Designing a minibinder against a Planctomycetia M48 peptidase domain protein

The target is a peptidase M48 domain-containing protein from Planctomycetia, possibly represented here by a single domain. Its binding site combines strands, an adjoining loop and neighbouring helices.

Target sequence: MPESAPFPISSEEQRNRLLRIRRLAKTLGFEGLVEYRHVVSNSGGAQYGIGSTSDQDLLVVFAEAFERDADPDDFSLEAILAHERGHQLIVWHSKLSRILARGIELVSEEILASLIGSLIVEREQDRRDLYHKALYEAVAHGIDSTHAIRLLHDLRLLLEKAL

Starting binder, 74 residues: SDNVSLEEKKKVIRKWAERHPEQDLERIFERLERILEKGLFDEEGRAILPLDNGDSLELVIREGRFVPFYKRKR

In silico complex, binder last:
């Protein structure tokens, strides 16, 4: 249940937003259907849903993603979508699935999705933002900060080799 | 129309549930069957399946796809 409605936008702007999402999703290699919903969500701006095959997957992007993208101190739209593509890769890419399945202490799918996202985005700022998101999550889950830095460095190398 | 069989819907939910081992999969299946039996999808192809912890699944039918989304804070 969103707590507030987004500011109204024109039909033209809604179509422009959908075109931007489709272009970015294609660049990131996302498989499946992409849609835009003009609502505020508690999902961080986008949400990935598993279908019966990867081309049956659904990526839903919400108004919040564009509000975040407009804020230079928040995540860009590309970074938000790259995190969701990270989830899709974990689900369907067997080597990445096996890395998650190893059950490495306190490493969640959210951490791995952000690390994978950092490997696939083009801009250096987006790489740093996604890495820092993974680091923040690891520390928030109780991993010692010095250990988290080393762990994520090793995980990123492992993920890069699996890609 | 909905071309996704009940068994295919269950396969999708089972795959989603691999990442949610805390959830009671049998109860989710019982609730799914009730939603389908009662036709509880809205005109946009969405239905809400309550979970035991107060969260929910939003079940979406879209262009021959069946996709569950985990929704917190219900």
């Amino acid at each position: 249940m969103p707590e507030s409605a987004p500011f109204p936008i024109s039909s033209e702007e809604q179509r422009n937003r959908l075109l931007r999402i489709r272009r970015l999703a294609k660049t990131l290699g996302f498989e499946g259907l992409v849609e835009y919903r003009h609502v505020v969500s508690n999902s961080g701006g986008a949400q990935y849903g598993i279908g019966s095959t990867s081309d049956q997957d659904l990526l839903v992007v919400f108004a919040e993603a564009f509000e975040r993208d407009a804020d230079p101190d928040d995540f860009s739209l590309e970074a938000i979508l790259a995190h969701e593509r990270g989830h899709q890769l974990i689900v369907w890419h067997s080597k990445l699935s096996r890395i998650l399945a190893r059950g490495i202490e306190l490493v969640s799918e959210e951490i791995l999705a952000s690390l994978i996202g950092s490997l696939i985005v083009e801009r250096e700022q987006d790489r740093r933002d996604l890495y820092h998101k993974a680091l923040y999550e690891a520390v928030a889950h109780g991993i010692d900060s010095t250990h988290a830095i080393r762990l994520l460095h090793d995980l990123r190398l492992l993920l890069e080799k699996a890609l | 129309s909905d071309n996704v069989s009940l068994e295919e819907k269950k396969k999708v939910i089972r795959k989603w549930a691999e990442r949610h081992p805390e959830q009671d999969l049998e109860r989710i299946f019982e609730r799914l069957e009730r939603i389908l039996e009662k036709g509880l999808f809205d005109e946009e192809g969405r239905a809400i399946l309550p979970l035991d912890n107060g969260d929910s699944l939003e079940l979406v039918i879209r262009e021959g796809r069946f996709v569950p989304f985990y929704k917190r804070k219900r």

The binder's second and third strands meet the target's strands around Arg37, Gly49 and Leu58, while its first helix reaches the target's Ser52, Val91 and Trp92. All structures here, and all gains, losses and ties, come from computation rather than measurement. Each variant mutates the working design, the best binder so far, and is compared with it.

1. Problem: Val67, on the binder's third strand, rests against the target's Gly49, Ile50 and Leu58. What does Val67Tyr do?

Solution: The modelled interface deteriorates sharply, and valine stays. Tyrosine reaches the target's Asp57 and hydrogen-bonds to the Gln56 backbone but leaves Ile50, while the binder's Glu58 loses its salt bridge to the target's Arg37. The ring is probably too bulky for this spot.

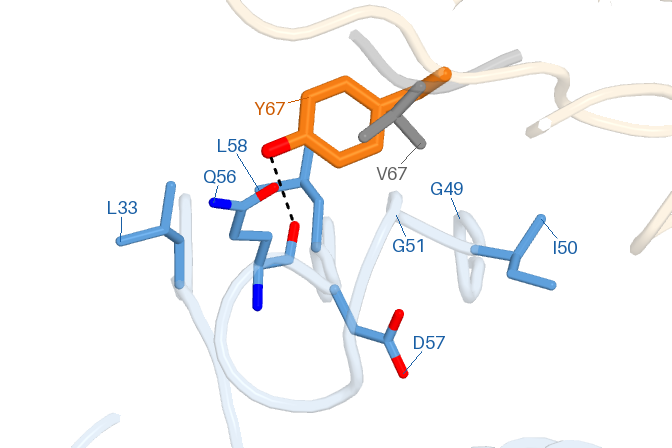
Val67Tyr near the target's Gly49, Ile50, Gln56 and Leu58, with the old side chain gray, the new one orange and target residues blue. Here and below, any dashes link polar atoms that lie close in one sampled model; a bond that most other predictions lack is treated as absent in the text.

2. Problem: Phe69, on the same strand, covers the target's Gln47, Tyr48, Gly49, Leu58 and Val60. How does Phe69Leu fare?

Solution: It comes out ahead in the prediction and becomes the working design. Leucine keeps only the Gln47 contact, and the binder's Arg46 gains a salt bridge to the target's Glu35. A smaller hydrophobic group may let the binder settle differently, though the contacts give no clear explanation.

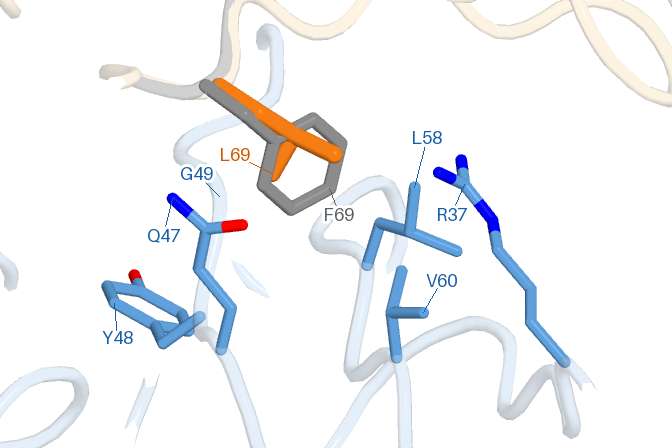
Phe69Leu with the target's Gln47, Tyr48, Gly49, Leu58 and Val60.

3. Problem: Pro68, also on the third strand, only grazes the target's Gly49 and Ile50. What follows from Pro68Ile?

Solution: The modelled interaction gets stronger, and Ile68 is carried forward with Leu69. The new residue makes a backbone-to-backbone hydrogen bond with the target's Ile50, which the binder's Val12 and Trp16 now touch in place of Lys15. Proline lacks a backbone NH and fits strands poorly, so replacing it probably helps the two proteins' strands pair.

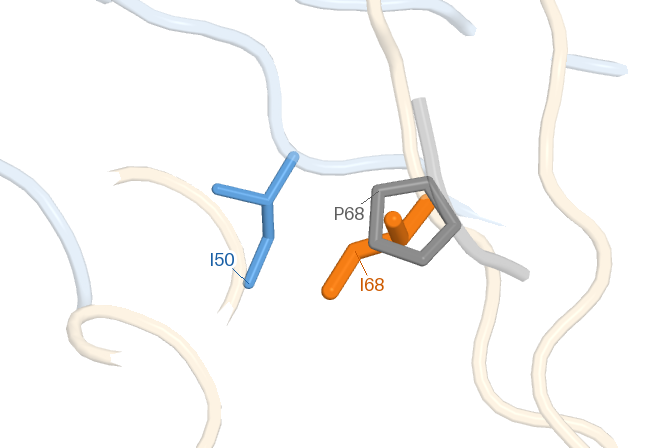
Pro68Ile beside the target's Ile50.

4. Problem: The binder's Ile68 is joined through its backbone to the target's Ile50. What is the effect of Ile68Met?

Solution: The mutation is predicted to be harmless but no better, so isoleucine remains. The backbone bond survives, although the binder's Trp16 and Val67 lose touch with the target's Ile50, and its Glu63 with the target's Leu33. A flexible hydrophobic side chain seems to serve about as well as a branched one.

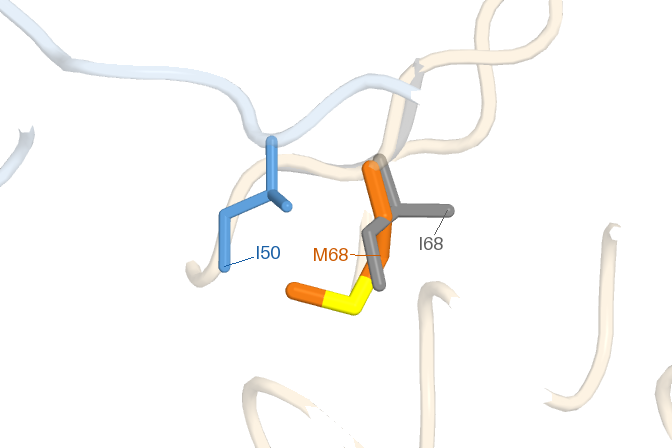
Ile68Met beside the target's Ile50.

5. Problem: Starting again from Ile68 and its backbone bond to the target's Ile50, what does Ile68Gln do?

Solution: This variant comes out far behind in the prediction and is dropped. The bond persists, but the binder shifts on the target. The contacts lost are those also lost with methionine, so they cannot explain the difference. Glutamine's polar amide may be ill suited to the hydrophobic surroundings.

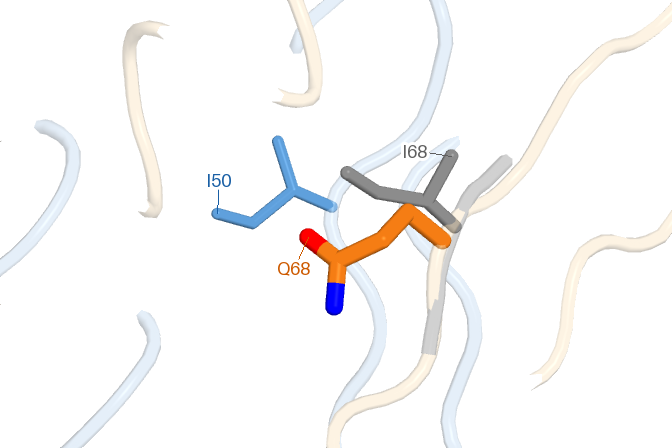
Ile68Gln beside the target's Ile50.

6. Problem: Val12, in the binder's first helix, lies against the target's Ile50, Gly51 and Ser52. How does Val12Leu compare?

Solution: The modelled interaction gets weaker, so Val12 is retained. Leucine keeps Ile50 and Gly51 but misses Ser52, and the binder's Val67 parts from the target's Ile50. The longer side chain may fit less snugly against this loop.

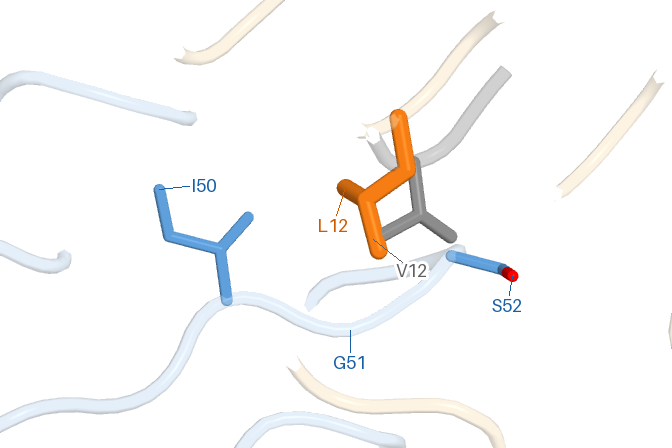
Val12Leu with the target's Ile50, Gly51 and Ser52.

7. Problem: The binder's Val12 touches the target's Ile50, Gly51 and Ser52; its second-strand Glu58 pairs with the target's Arg37; and its Leu69 now meets the target's Gln47, Gly49 and Val60. What happens with Val12Gln, Glu58Asp and Leu69Asn together?

Solution: The combination is predicted to be very harmful and is set aside. The binder can no longer be placed reliably, so its contacts are unknown. Making two hydrophobic residues polar while shortening an acidic one could account for this, but no single mutation can be blamed.

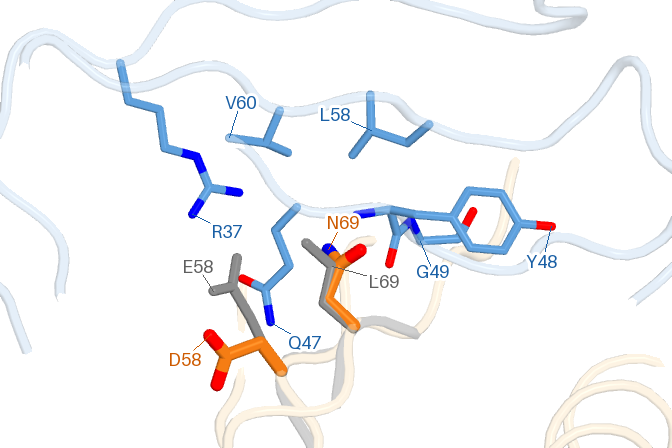
Leu69Asn and Glu58Asp, overlaid on the earlier design's pose, with the target's Arg37, Gln47, Gly49 and Val60.

8. Problem: Arg46, on the binder's first strand, forms a salt bridge with the target's Glu35 and touches the similarly charged Arg37. What does Arg46Val change?

Solution: The prediction is essentially level, and the working design stands. Valine makes no lasting contact with the target, while the binder's Arg62 moves near the target's Arg37. Attraction and repulsion may have roughly cancelled, or the position may simply contribute little.

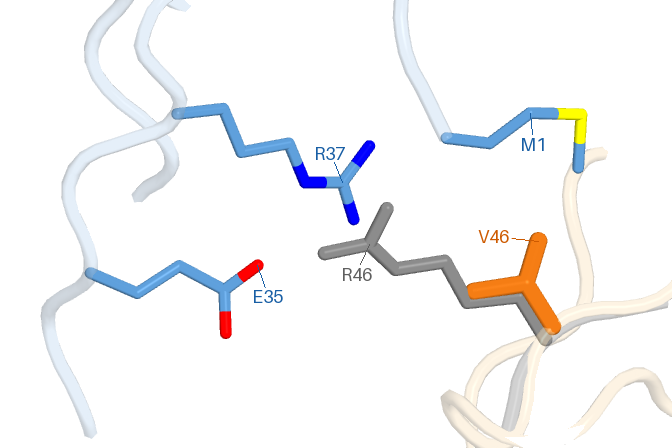
Arg46Val with the target's Glu35 and Arg37.

9. Problem: Lys15, in the binder's first helix, leans on the target's Val91 and Trp92. How does Lys15Leu fare?

Solution: It comes out neither ahead nor behind in the prediction, and lysine stays. Leucine keeps those contacts and adds the target's Ile50. This suggests that lysine works mainly through its hydrocarbon stem, which leucine can replace.

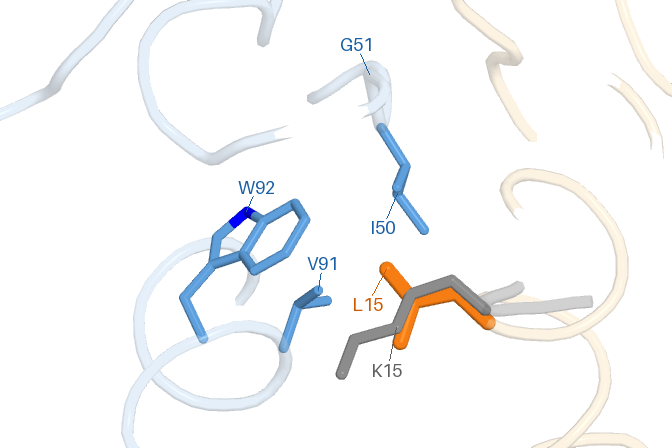
Lys15Leu with the target's Ile50, Val91 and Trp92.

10. Problem: The binder's Arg46 lies between an opposite charge, the target's Glu35, and a like one, its Arg37. What follows from Arg46Lys?

Solution: The modelled interface holds about steady, and arginine is kept. Lysine loses the salt bridge yet stays close to Arg37. Taken with the valine result, this suggests that the bridge from position 46 matters little.

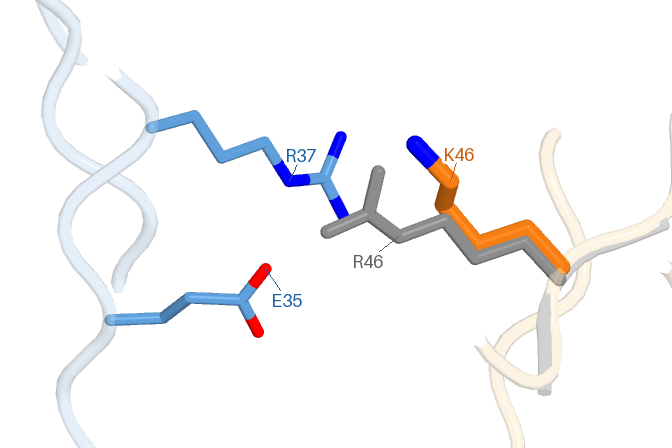
Arg46Lys with the target's Glu35 and Arg37.

11. Problem: Arg65, on the binder's third strand, touches the target's Leu33 and Gln56 and hydrogen-bonds to the Asp55 backbone. What does Arg65Gln do?

Solution: The mutation is predicted to be roughly neutral and is not adopted. Glutamine gives up Leu33 and Asp55 but rests against Gln56 and hydrogen-bonds to it. An uncharged polar group appears sufficient beside this loop.

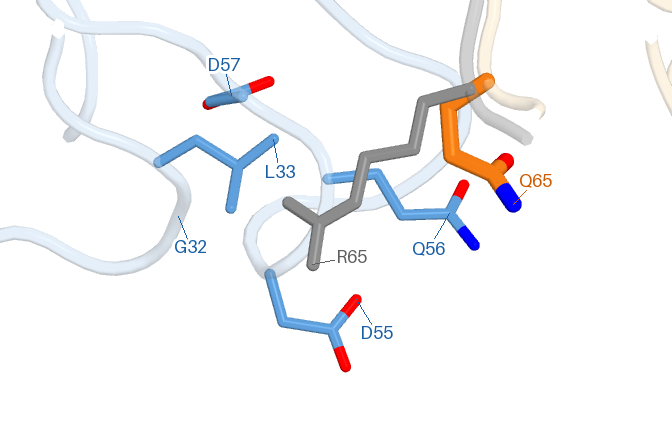
Arg65Gln with the target's Leu33, Asp55 and Gln56.

12. Problem: In the binder, first-helix Glu8 now just brushes the target's Ser52, Val67 meets the target's Gly49, Ile50 and Leu58, and loop residue Arg74 touches the target's Asn42. How do Glu8His, Val67Ile and Arg74Lys fare together?

Solution: The modelled interaction is about as strong as before, so none is carried forward. His8 hydrogen-bonds to Ser52, Ile67 keeps Gly49 and Leu58, and Lys74 scarcely reaches Asn42. The binder's Lys71 also loses its hydrogen bond to the target's Gln47. Small gains and losses may offset one another.

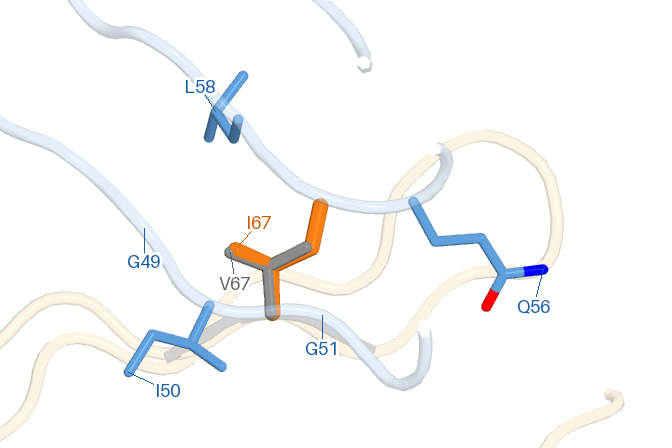
Val67Ile with the target's Gly49, Ile50 and Leu58.

13. Problem: The binder's Lys15 lies along the target's Val91 and Trp92. What is the effect of Lys15Glu?

Solution: The variant comes out behind in the prediction and is discarded. Glutamate finds no stable partner, and the binder's Arg19 no longer rests against the target's Glu109. Since leucine is tolerated, losing the positive charge is unlikely to be the cause. More likely, a short acidic side chain suits this hydrophobic patch poorly.

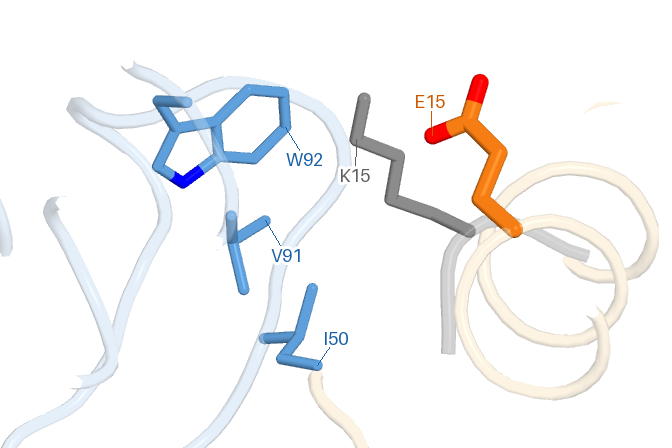
Lys15Glu with the target's Ile50, Val91 and Trp92.

14. Problem: The binder's Leu69 sits against the target's Gln47, Gly49 and Val60. What happens with Leu69Glu?

Solution: The modelled interface deteriorates severely, and leucine stays. The prediction settles on no trustworthy arrangement of the two proteins. Burying a carboxylate against this largely nonpolar surface would probably be costly.

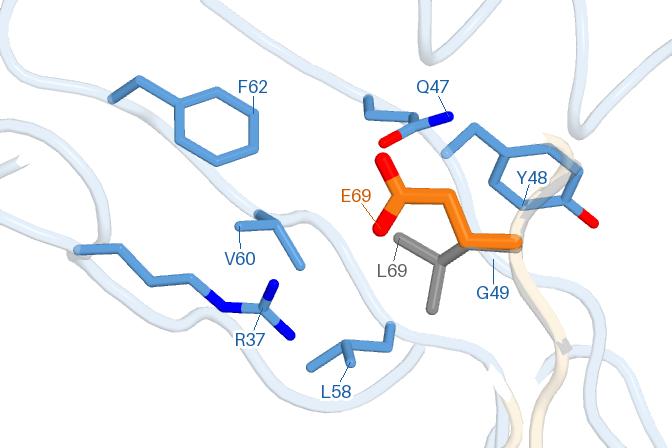
Leu69Glu, overlaid on the earlier design's pose, with the target's Gln47, Gly49, Leu58 and Val60.

15. Problem: With the binder's Leu69 again facing the target's Gln47, Gly49 and Val60, how does Leu69Gln compare?

Solution: The modelled interaction gets much weaker, and the working design is unchanged. Glutamine touches Gln47 and Gly49 but loses Val60, and the salt bridge from the binder's Glu58 to the target's Arg37 disappears. Even an uncharged polar group fares badly, suggesting that position 69 needs hydrophobic character.

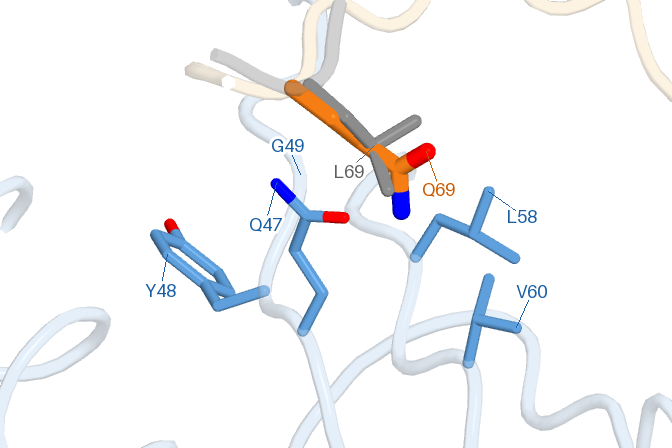
Leu69Gln with the target's Gln47, Gly49 and Val60.

16. Problem: Phe66, on the binder's third strand, only skims the target's Ile50, Gly51 and Ser52. What does Phe66His do?

Solution: It is predicted to be harmful, so phenylalanine remains. Histidine skims the same residues, while the binder's Val12 loses the target's Ile50. Direct contacts explain little here; phenylalanine may help position the binder's own helix.

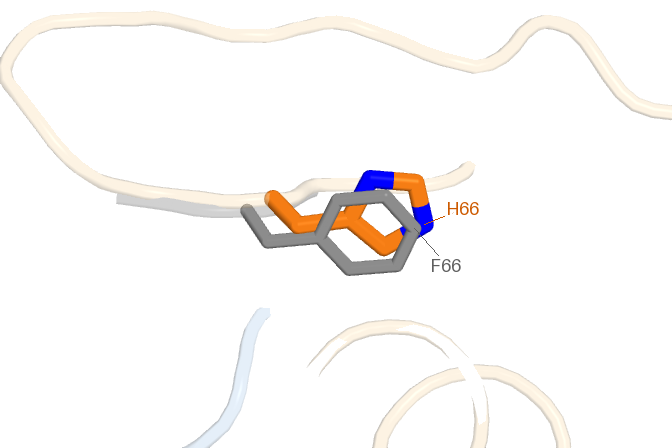
Phe66His, with no target residue near enough to be drawn.

17. Problem: Lys38, in the binder's second helix, has no consistent target contact; Ile68 bonds to the backbone of the target's Ile50; and Leu69 meets the target's Gln47, Gly49 and Val60. How do Lys38Glu, Ile68Val and Leu69Phe fare together?

Solution: The modelled interface improves, and all three enter the working design. Glu38 remains clear of the target, Val68 keeps the backbone bond, and Phe69 adds the target's Tyr48 and Leu58. The binder's Arg46 and Glu58 lose their salt bridges. Broad aromatic coverage may pay off once the strands are paired, but leucine beat phenylalanine earlier, and no mutation here can be credited alone.

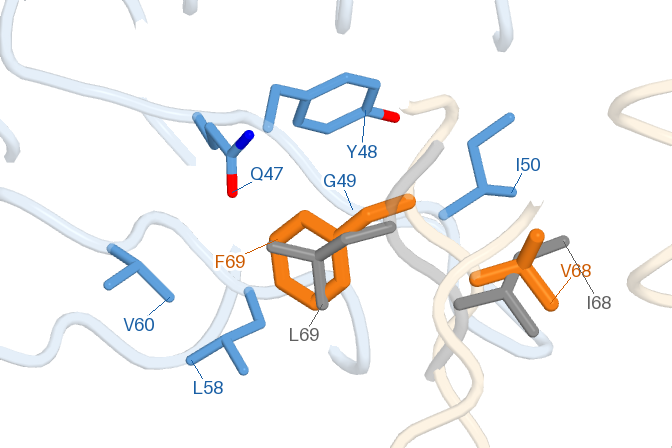
Leu69Phe and Ile68Val with the target's Gln47, Tyr48, Gly49, Ile50, Leu58 and Val60.

That last variant is the best overall. Its interface is predicted with confidence, and it comes out far ahead of the starting binder, from which it differs only by Lys38Glu and Pro68Val.

Final binder: SDNVSLEEKKKVIRKWAERHPEQDLERIFERLERILEEGLFDEEGRAILPLDNGDSLELVIREGRFVVFYKRKR

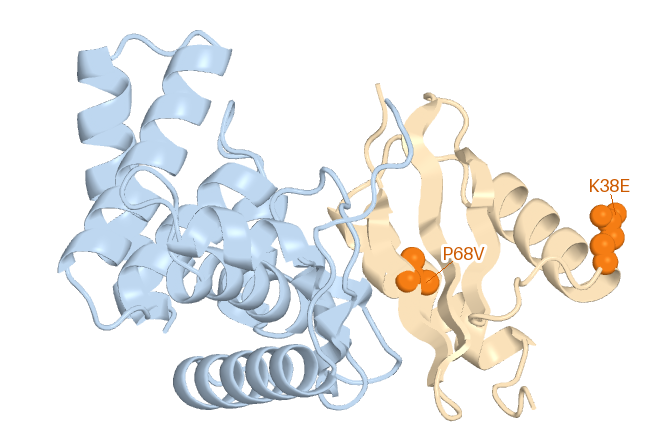
The whole final complex, with the target pale blue, the binder pale orange and side chains that differ from the start as orange spheres.

For this target, the predictions favor a binder strand that pairs with the target's Ile50 backbone and covers the neighbouring strand surface. Binder position 68 does best with a nonpolar residue such as isoleucine, methionine or valine, rather than proline or glutamine. Position 67 suits a compact hydrophobic group against the target's Gly49 and Leu58, and position 69 suits leucine or phenylalanine near the target's Gln47 and Val60.

In the binder's first helix, the predictions favor valine at 12 against the target's Ile50 to Ser52, and lysine or leucine at 15 against the target's Val91 and Trp92. Binder positions 46 and 65 appear tolerant. The final model also has salt bridges from the binder's Arg19 and Arg62 to the target's Glu109 and Glu35, respectively, though neither is tested directly. The predictions argue against tyrosine at 67, polar or acidic groups at 69, leucine at 12, glutamate at 15 and histidine in place of Phe66.